Q: How does an antibody grip a site where exposed leucines and isoleucines lie among charged and polar side chains? That is the problem posed by this mostly helical surface of yeast Ste50.

The target: GSHMNNEDFSQWSVDDVITWCISTLEVEETDPLCQRLRENDIVGDLLPELCLQDCQDLCDGDLNKAIKFKILINKMRDSKLEWKD

The starting Fv: VH: EVQLQESGPSLVKPSQTLSLTCSVTGDSIDDNLWSWIRKFPGNKLEYMGYIFSDDEIYYHPSLKSRISITRDTSKNQYYLQLNSVTTEDTATYYCARDPPDYWGQGTSVTVSS VL: DIVLTQSPATLSVTPGDSVSLSCRASQSVSKQLHWYQQKSHESPRLLIKYASELQSGIPSRFSGSGSGTDFTLSINSVETEDFGMYFCQQTNTNPLTFGGGTKLEIK

A model of the two together, with the target as the first chain:
């Protein structure tokens, strides 16, 4: 599915999460991040629950990628919350 | 341009608490991982810990019992407290944005009676 | 803890020489290895990130190579402003650690 631009990330499948990561972090599908997202069944609803250490583990120890990933998650979550008011 | 500046005392007595402030301009401390690093006499560097959010703080295991890193996002500042200092804590203390691509100027701290 | 061993501890050279500095990790850090320069009374300056990526604003005479456990910083035709301390740092595994440094000094 191509639901990357869907307004509610909480409905994203693992494949949607991976597609988003490929686009926003400029990684290839073969990147360890993508494999670990599949292995751990990280769906959109779980993204806000990932702490920085979880992100670093998913990024196979890559701290810089983990920081970028977590920042993007936080911005996506905060953007959704702002429109509720 | 991102700039970091340390401030605090240059002399602390043994058994006291060392308190340092890092003031950040050109970036928001909400957005990145902000760390404290120190350099001992003899040019040895030690990564002390970082703060990413109020709930996501990392401390080096050897310091965990006496270190605290906090922040005040309204002032765009973050802080180091190191309790029960000894002369072995004498060092230059740096704040930095991780991965460390911006460093403060460093502040020299001597622990002496 | 991942130990980073830098060698040599001191390297004495004449301006114009080309040099290589070594950093060896006690276990694989993949490409999560960075190089810094620190001159007297200055803050560390990032030179190379992710083993081989030259930081913006750093002269092209600096280059980095390696992956896993063995890493090299090369300086092609050392200039007088290059003398100082050089440190490697790994960011693969907590705690983040630095090497002991290599002092580059004038012969």
């Amino acid at each position: 599915g191509s639901h990357m631009n869907n307004e509610d990330f909480s409905q994203w499948s693992v494949d949607d999460v991976i597609t988003w990561c490929i686009s926003t972090l400029e990684v290839e599908e073969t990147d360890p991040l993508c494999q670990r997202l599949r292995e751990n069944d990280i769906v959109g609803d779980l993204l806000p629950e990932l702490c920085l250490q979880d992100c670093q583990d998913l990024c196979d120890g890559d701290l810089n990628k983990a920081i970028k990933f977590k920042i993007l998650i936080n911005k996506m979550r905060d953007s959704k919350l702002e429109w509720k008011d | 341009e991102v700039q970091l500046q340390e401030s605090g005392p240059s002399l602390v007595k043994p058994s006291q608490t060392l308190s340092l402030t890092c003031s950040v301009t050109g970036d928001s401390i909400d957005d990145n991982l902000w760390s404290w690093i120190r350099k001992f006499p003899g040019n040895k560097l030690e990564y002390m810990g970082y703060i990413f959010s109020d709930d996501e703080i990392y401390y080096h295991p050897s310091l965990k019992s006496r270190i605290s890193i906090t922040r005040d996002t309204s002032k765009n500042q973050y802080y180091l407290q190191l309790n029960s200092v000894t002369t072995e804590d004498t060092a230059t203390y740096y704040c930095a944005r991780d991965p460390p691509d911006y460093w403060g100027q460093g502040t020299s701290v001597t622990v002496s009676s | 803890d991942i130990v980073l061993t830098q060698s040599p501890a001191t390297l004495s050279v004449t301006p114009g020489d080309s040099v290589s500095l070594s950093c060896r990790a006690s276990q694989s850090v993949s490409k999560q290895l960075h190089w810094y320069q620190q001159k007297s009374h200055e803050s560390p300056r990032l030179l190379i990130k992710y083993a081989s990526e030259l930081q913006s604003g750093i002269p092209s005479r600096f280059s980095g190579s390696g992956s896993g456990t063995d890493f090299t910083l090369s300086i092609n035709s050392v200039e007088t402003e290059d003398f100082g301390m050089y440190f490697c740092q790994q960011t693969n595994t907590n705690p983040l650690t630095f090497g002991g440094g290599t002092k580059l000094e004038i012969k």

A: It has to cover the greasy side chains while giving the polar ones partners. The structures and binding effects here are all computed, and none is measured. HC and LC mark the antibody's heavy and light chains, each numbered sequentially; unmarked residues are the target's.

Q: HC Glu56 packs against Cys51 and Leu52 and hydrogen-bonds to the Leu52 backbone, while LC Leu96 grazes Leu63. Does HC Glu56→Gly/LC Leu96→Trp leave binding unchanged?

A: No, predicted binding goes down, so the starting design remains the parent. The tryptophan packs on Leu52 and Leu63, and salt bridges appear elsewhere, but glycine makes no steady contact. Losing the glutamate's grip probably outweighs the gains.

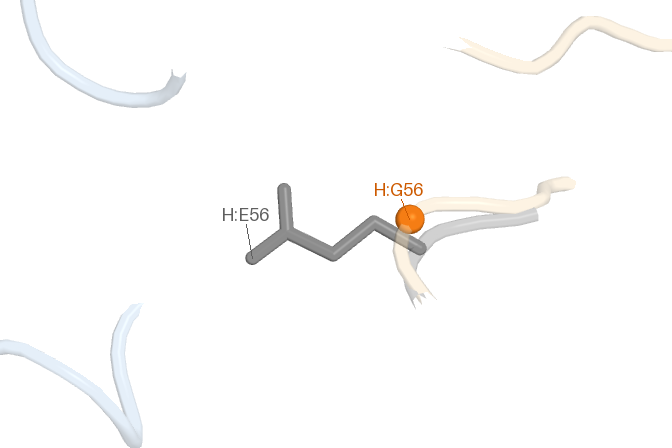
HC Glu56→Gly, old binder overlaid on the new pose, with old side chains gray, new ones orange and target residues blue, though none is near enough to appear here. Here and below, any dashes link polar atoms that lie close in one sampled model; the discussion ignores those that don't recur across predictions.

Q: HC Phe52 rests on Leu52, Lys70 and Ile71, and LC Gln32 on Asp62. Is HC Phe52→Leu/LC Gln32→Phe an upgrade or a downgrade?

A: A predicted upgrade, and the new parent. The leucine keeps Lys70 and Ile71, the phenylalanine covers Gly61 and Asp62, and HC Asp31 gains a salt bridge to Lys75. A flat ring may suit the backbone exposed at a glycine, though either mutation could be responsible.

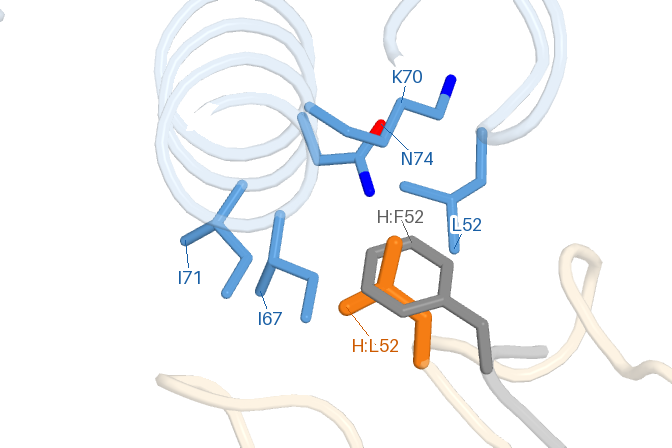
HC Phe52→Leu near Leu52, Lys70 and Ile71.

Q: HC Asn32 brushes Ile67 and Ile71, and HC Tyr50 packs on Leu52. Which way does affinity move with HC Asn32→Asp/HC Tyr50→Pro?

A: Sharply downward, as modelled. The aspartate pairs with Lys68, but proline only grazes Ile67, the pose shifts, and HC Glu56 loses its backbone hydrogen bond. Proline may both uncover Leu52 and distort its own strand.

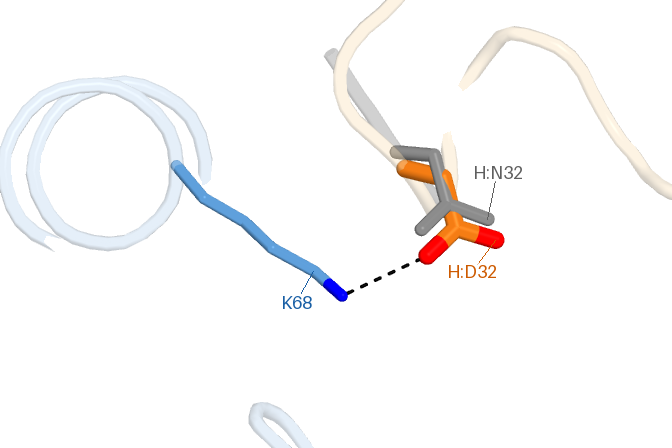
HC Asn32→Asp beside Lys68, with the old binder overlaid on the new pose.

Q: HC Asp31 pairs with Lys75, and LC Phe32 covers Gly61 and Asp62. Does HC Asp31→Gly/LC Phe32→Pro leave affinity intact?

A: No, predicted affinity drops. Glycine gives up the salt bridge, and proline holds only Gly61. Added contacts from HC Leu33 and LC Tyr50 apparently cannot compensate.

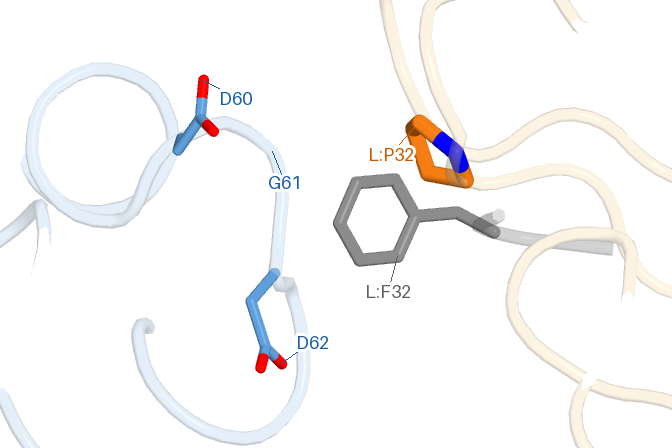
LC Phe32→Pro beside Asp60, Gly61 and Asp62.

Q: HC Asp98 grazes Ile67. LC Thr91 packs on Leu63, and its backbone hydrogen-bonds to Gln56. Is binding the same after HC Asp98→Lys/LC Thr91→Asn?

A: No, it is predicted to be far worse, with no reliable pose. Plausibly, lysine is unwelcome near a lysine-rich helix, or asparagine is too polar for Leu63.

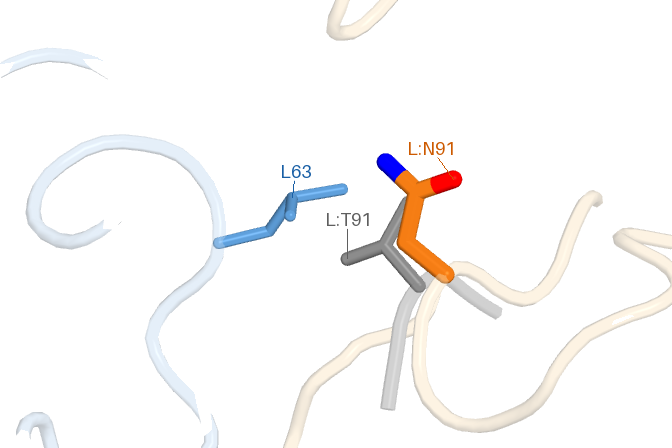
LC Thr91→Asn near Leu63.

Q: HC Asp30 just reaches Ile71, and HC Glu56 still holds Cys51 and Leu52. Upgrade or downgrade for HC Asp30→Val/HC Glu56→Leu?

A: A large predicted downgrade, without a trustworthy pose. Leucine offers bulk, but its side chain cannot accept a hydrogen bond from the Leu52 backbone, which may be the trouble.

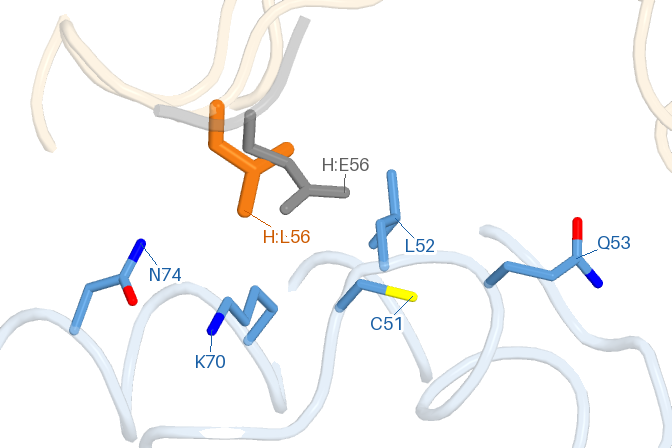
HC Glu56→Leu near Cys51, Leu52 and Lys70.

Q: HC Tyr50 and HC Glu56 both touch Leu52. Where does HC Tyr50→Thr/HC Glu56→Val take affinity?

A: Far down in the prediction, and the complex has no dependable arrangement. Two short, branched side chains probably leave Leu52 poorly covered and its backbone without a partner.

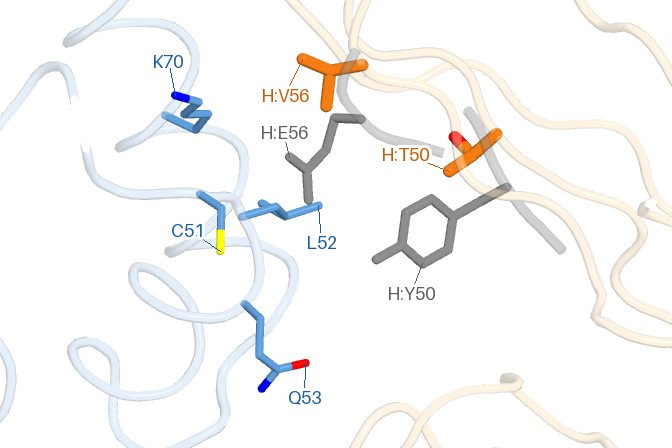
HC Tyr50→Thr/HC Glu56→Val around Cys51 and Leu52.

Q: HC Leu33 packs on Ile67, and HC Tyr50 on Leu52. Is affinity preserved with HC Leu33→His/HC Tyr50→Ser?

A: No, computed affinity falls steeply, and no convincing pose emerges. Both replacements are more polar, a likely mismatch for this hydrophobic patch.

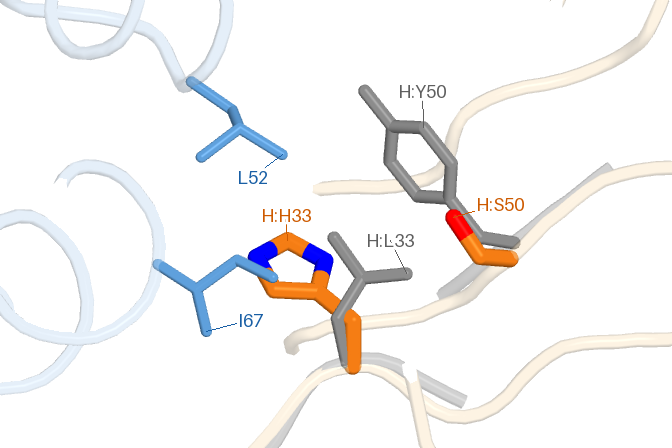
HC Leu33→His/HC Tyr50→Ser near Leu52 and Ile67, laid onto the parent's pose.

Q: HC Ile57 has no steady contact, and LC Asn92 hydrogen-bonds to Gln56 through its backbone. Does HC Ile57→Thr/LC Asn92→Leu leave binding unchanged?

A: No, predicted binding goes up, and this becomes the parent. The threonine makes no lasting contact, while the leucine keeps the backbone bond and adds packing on Gly61. HC Ser53 now hydrogen-bonds to Asn74, and HC Asp54 pairs with Lys70. The gain may come partly from this resettling of the HC loop.

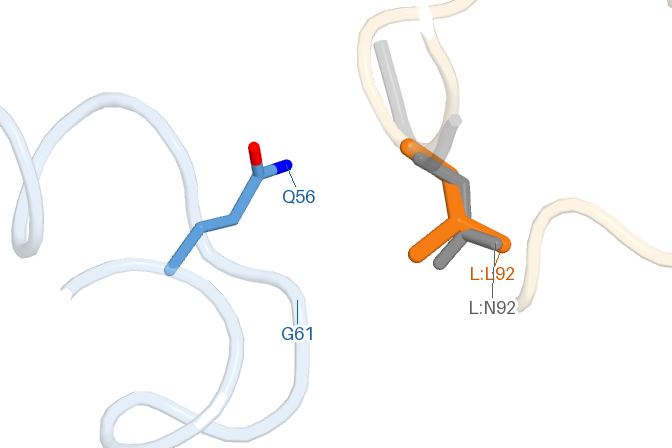
LC Asn92→Leu beside Gln56 and Gly61.

Q: HC Leu33 now spans Leu52 and Ile67, and HC Ser53 has its bond to Asn74. Is HC Leu33→Ile/HC Ser53→Gln a step up or down?

A: A big step down, by prediction. Isoleucine keeps only Ile67, glutamine packs on Asn74 without the hydrogen bond, and HC Glu56 stops packing on Leu52. Branching and side-chain length both seem to matter here.

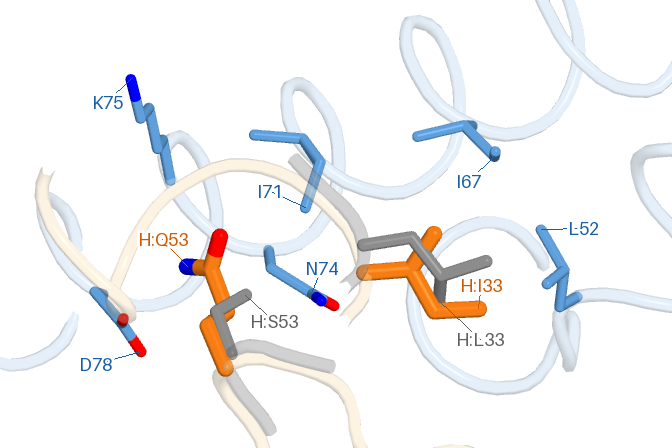
HC Leu33→Ile/HC Ser53→Gln near Leu52, Ile67 and Asn74.

Q: LC Phe32 lies on Gly61 and Asp62, while LC Tyr50 packs on and hydrogen-bonds to Asp62 and Asn64. Which direction does affinity move with LC Phe32→Tyr/LC Tyr50→Leu?

A: Predicted affinity stays about level, and the parent is kept. The new tyrosine retains the packing and hydrogen-bonds to the Asp60 backbone, while the leucine loses steady contact. A gain and a loss may be cancelling.

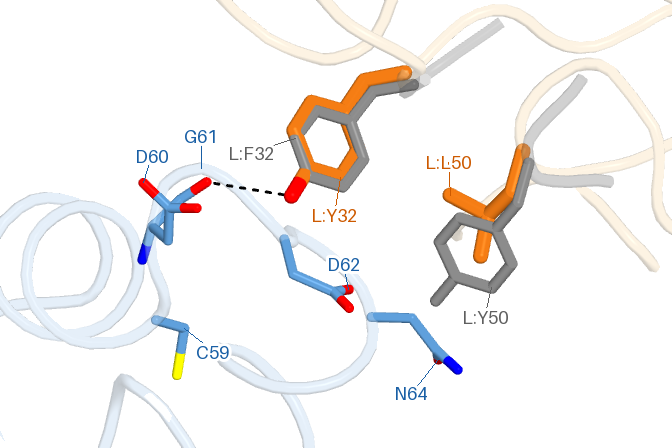
LC Phe32→Tyr/LC Tyr50→Leu along Asp60, Gly61, Asp62 and Asn64.

Q: HC Asp30 skims Ile71 and Lys75. HC Asp54 pairs with Lys70 and packs on Asn74. Does affinity survive HC Asp30→Ile/HC Asp54→Gln intact?

A: No, it is expected to drop a long way. Isoleucine merely brushes Ile71. Glutamine keeps Asn74 and hydrogen-bonds to Asp78, but the salt bridge goes, as does HC Glu56's packing on Leu52. A neutral amide seems a poor substitute for the charge.

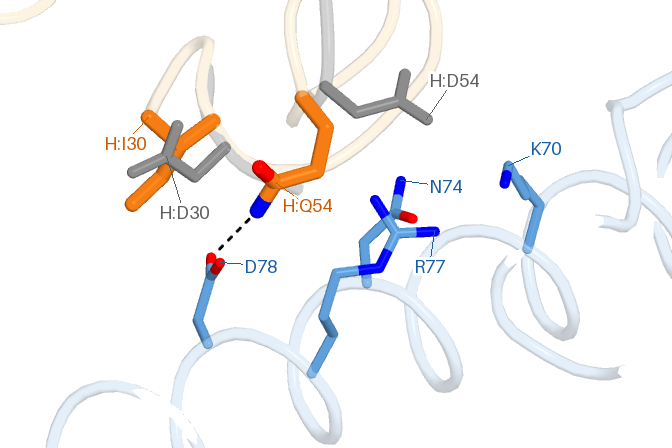
HC Asp30→Ile/HC Asp54→Gln with Lys70, Asn74, Arg77 and Asp78.

Q: HC Asn32 lightly touches Ile67 and Ile71, and HC Leu33 packs on Leu52 and Ile67. Does binding stay the same with HC Asn32→Met/HC Leu33→Phe?

A: No, modelled binding falls heavily, with no credible pose. The larger side chains may crowd the patch, so hydrophobicity alone looks insufficient.

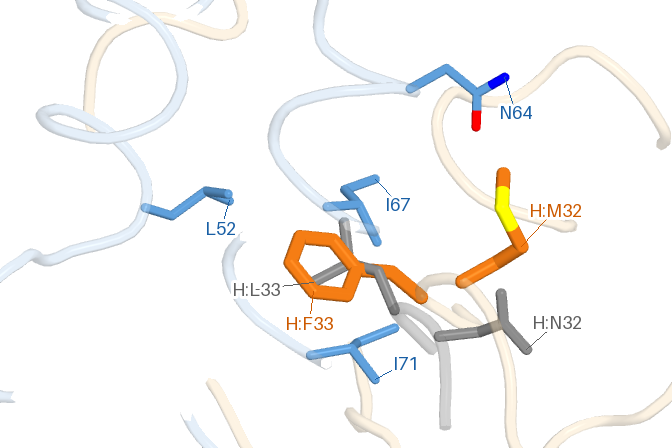
HC Asn32→Met/HC Leu33→Phe near Leu52, Ile67 and Ile71.

Q: HC Pro99 packs on Asn64, and LC Thr93 makes no steady contact. Is HC Pro99→Leu/LC Thr93→Gln an upgrade or a downgrade?

A: An upgrade in the prediction, so it becomes the parent. The leucine only grazes Asn64, and the glutamine holds nothing steadily. HC Asp98 gains packing on Ile67, while LC Tyr50 loses it on Asn64. These contacts do not readily explain the gain.

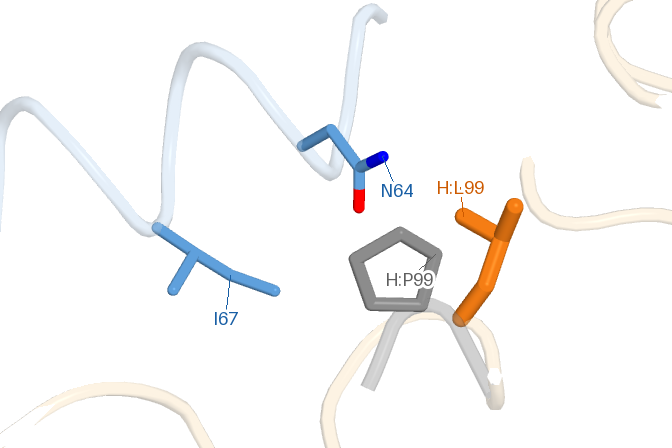
HC Pro99→Leu near Asn64 and Ile67.

Q: HC Leu33 sits on Ile67. HC Asp54 now bridges Lys70 and Arg77 and packs on Asn74. Which way does HC Leu33→Ile/HC Asp54→Trp send affinity?

A: Steeply downward, as computed. Isoleucine touches Asn64 and Ile67, and tryptophan lies on Lys70 and Ile71, but both salt bridges vanish. HC Tyr50 and HC Leu52 also let go of the target's Leu52. Extra bulk probably cannot replace the charge pairing, though the isoleucine may share the blame.

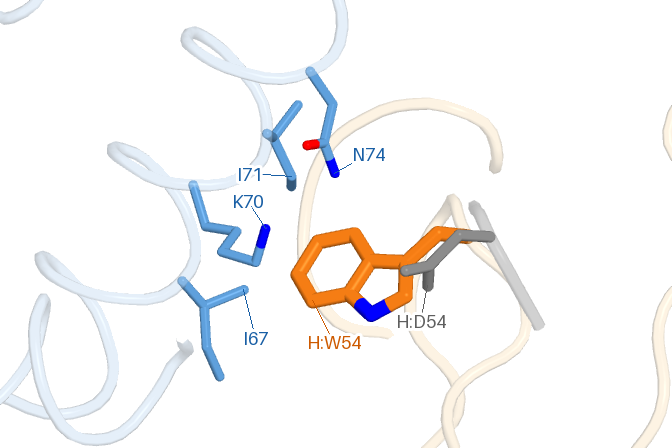
HC Asp54→Trp near Lys70, Ile71 and Asn74, with the old binder overlaid on the new pose.

Q: HC Asp30 brushes Ile71 and Lys75, and HC Asp31 forms a salt bridge with Lys75. Does HC Asp30→Tyr/HC Asp31→Leu leave affinity intact?

A: Yes, predicted affinity is about the same, and the parent stays. Tyrosine hydrogen-bonds to Asp78 and the backbones of Asn74 and Lys75, and both new residues pack on Lys75. That may offset the lost salt bridge.

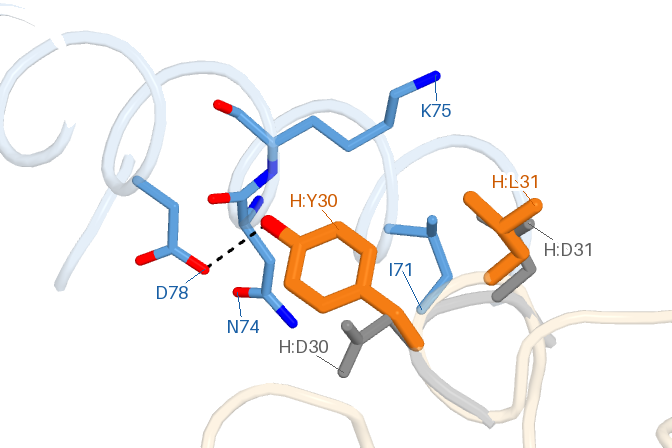
HC Asp30→Tyr/HC Asp31→Leu beside Asn74, Lys75 and Asp78.

Q: Which design is best overall?

A: The one carrying HC Phe52→Leu/HC Ile57→Thr/HC Pro99→Leu and LC Gln32→Phe/LC Asn92→Leu/LC Thr93→Gln. It is predicted to bind far better than the start, with a confidently modelled interface.

Its sequence: VH: EVQLQESGPSLVKPSQTLSLTCSVTGDSIDDNLWSWIRKFPGNKLEYMGYILSDDETYYHPSLKSRISITRDTSKNQYYLQLNSVTTEDTATYYCARDLPDYWGQGTSVTVSS VL: DIVLTQSPATLSVTPGDSVSLSCRASQSVSKFLHWYQQKSHESPRLLIKYASELQSGIPSRFSGSGSGTDFTLSINSVETEDFGMYFCQQTLQNPLTFGGGTKLEIK

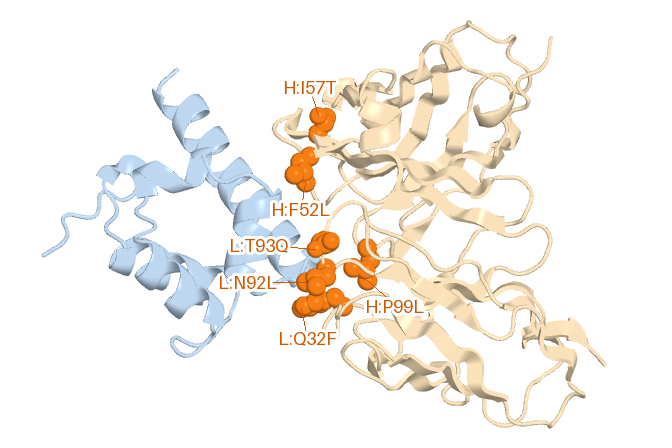
The final complex, target pale blue and binder pale orange, with mutated side chains as orange spheres.

Q: What does this target want from a binder?

A: The mutations came in pairs, so single positions are read by inference. The predictions favor a closely fitted hydrophobic center, with HC Leu33, HC Tyr50 and HC Leu52 covering the target's Leu52 and Ile67. Around it they favor acids: HC Glu56 for the Leu52 backbone and Lys70, and HC Asp54 for Lys70 and Arg77, with a small hydroxyl at HC 53 for Asn74.

On the other side, they favor an aromatic ring at LC 32 over Gly61 and Asp62, LC Thr91 against Leu63, and backbone bonds from LC 91 and LC 92 to Gln56. HC Asp31 and LC Tyr50 look replaceable when another residue adds contacts nearby. The predictions argue against shrinking HC Tyr50, reshaping HC Leu33, or removing the charge at HC 54 or HC 56.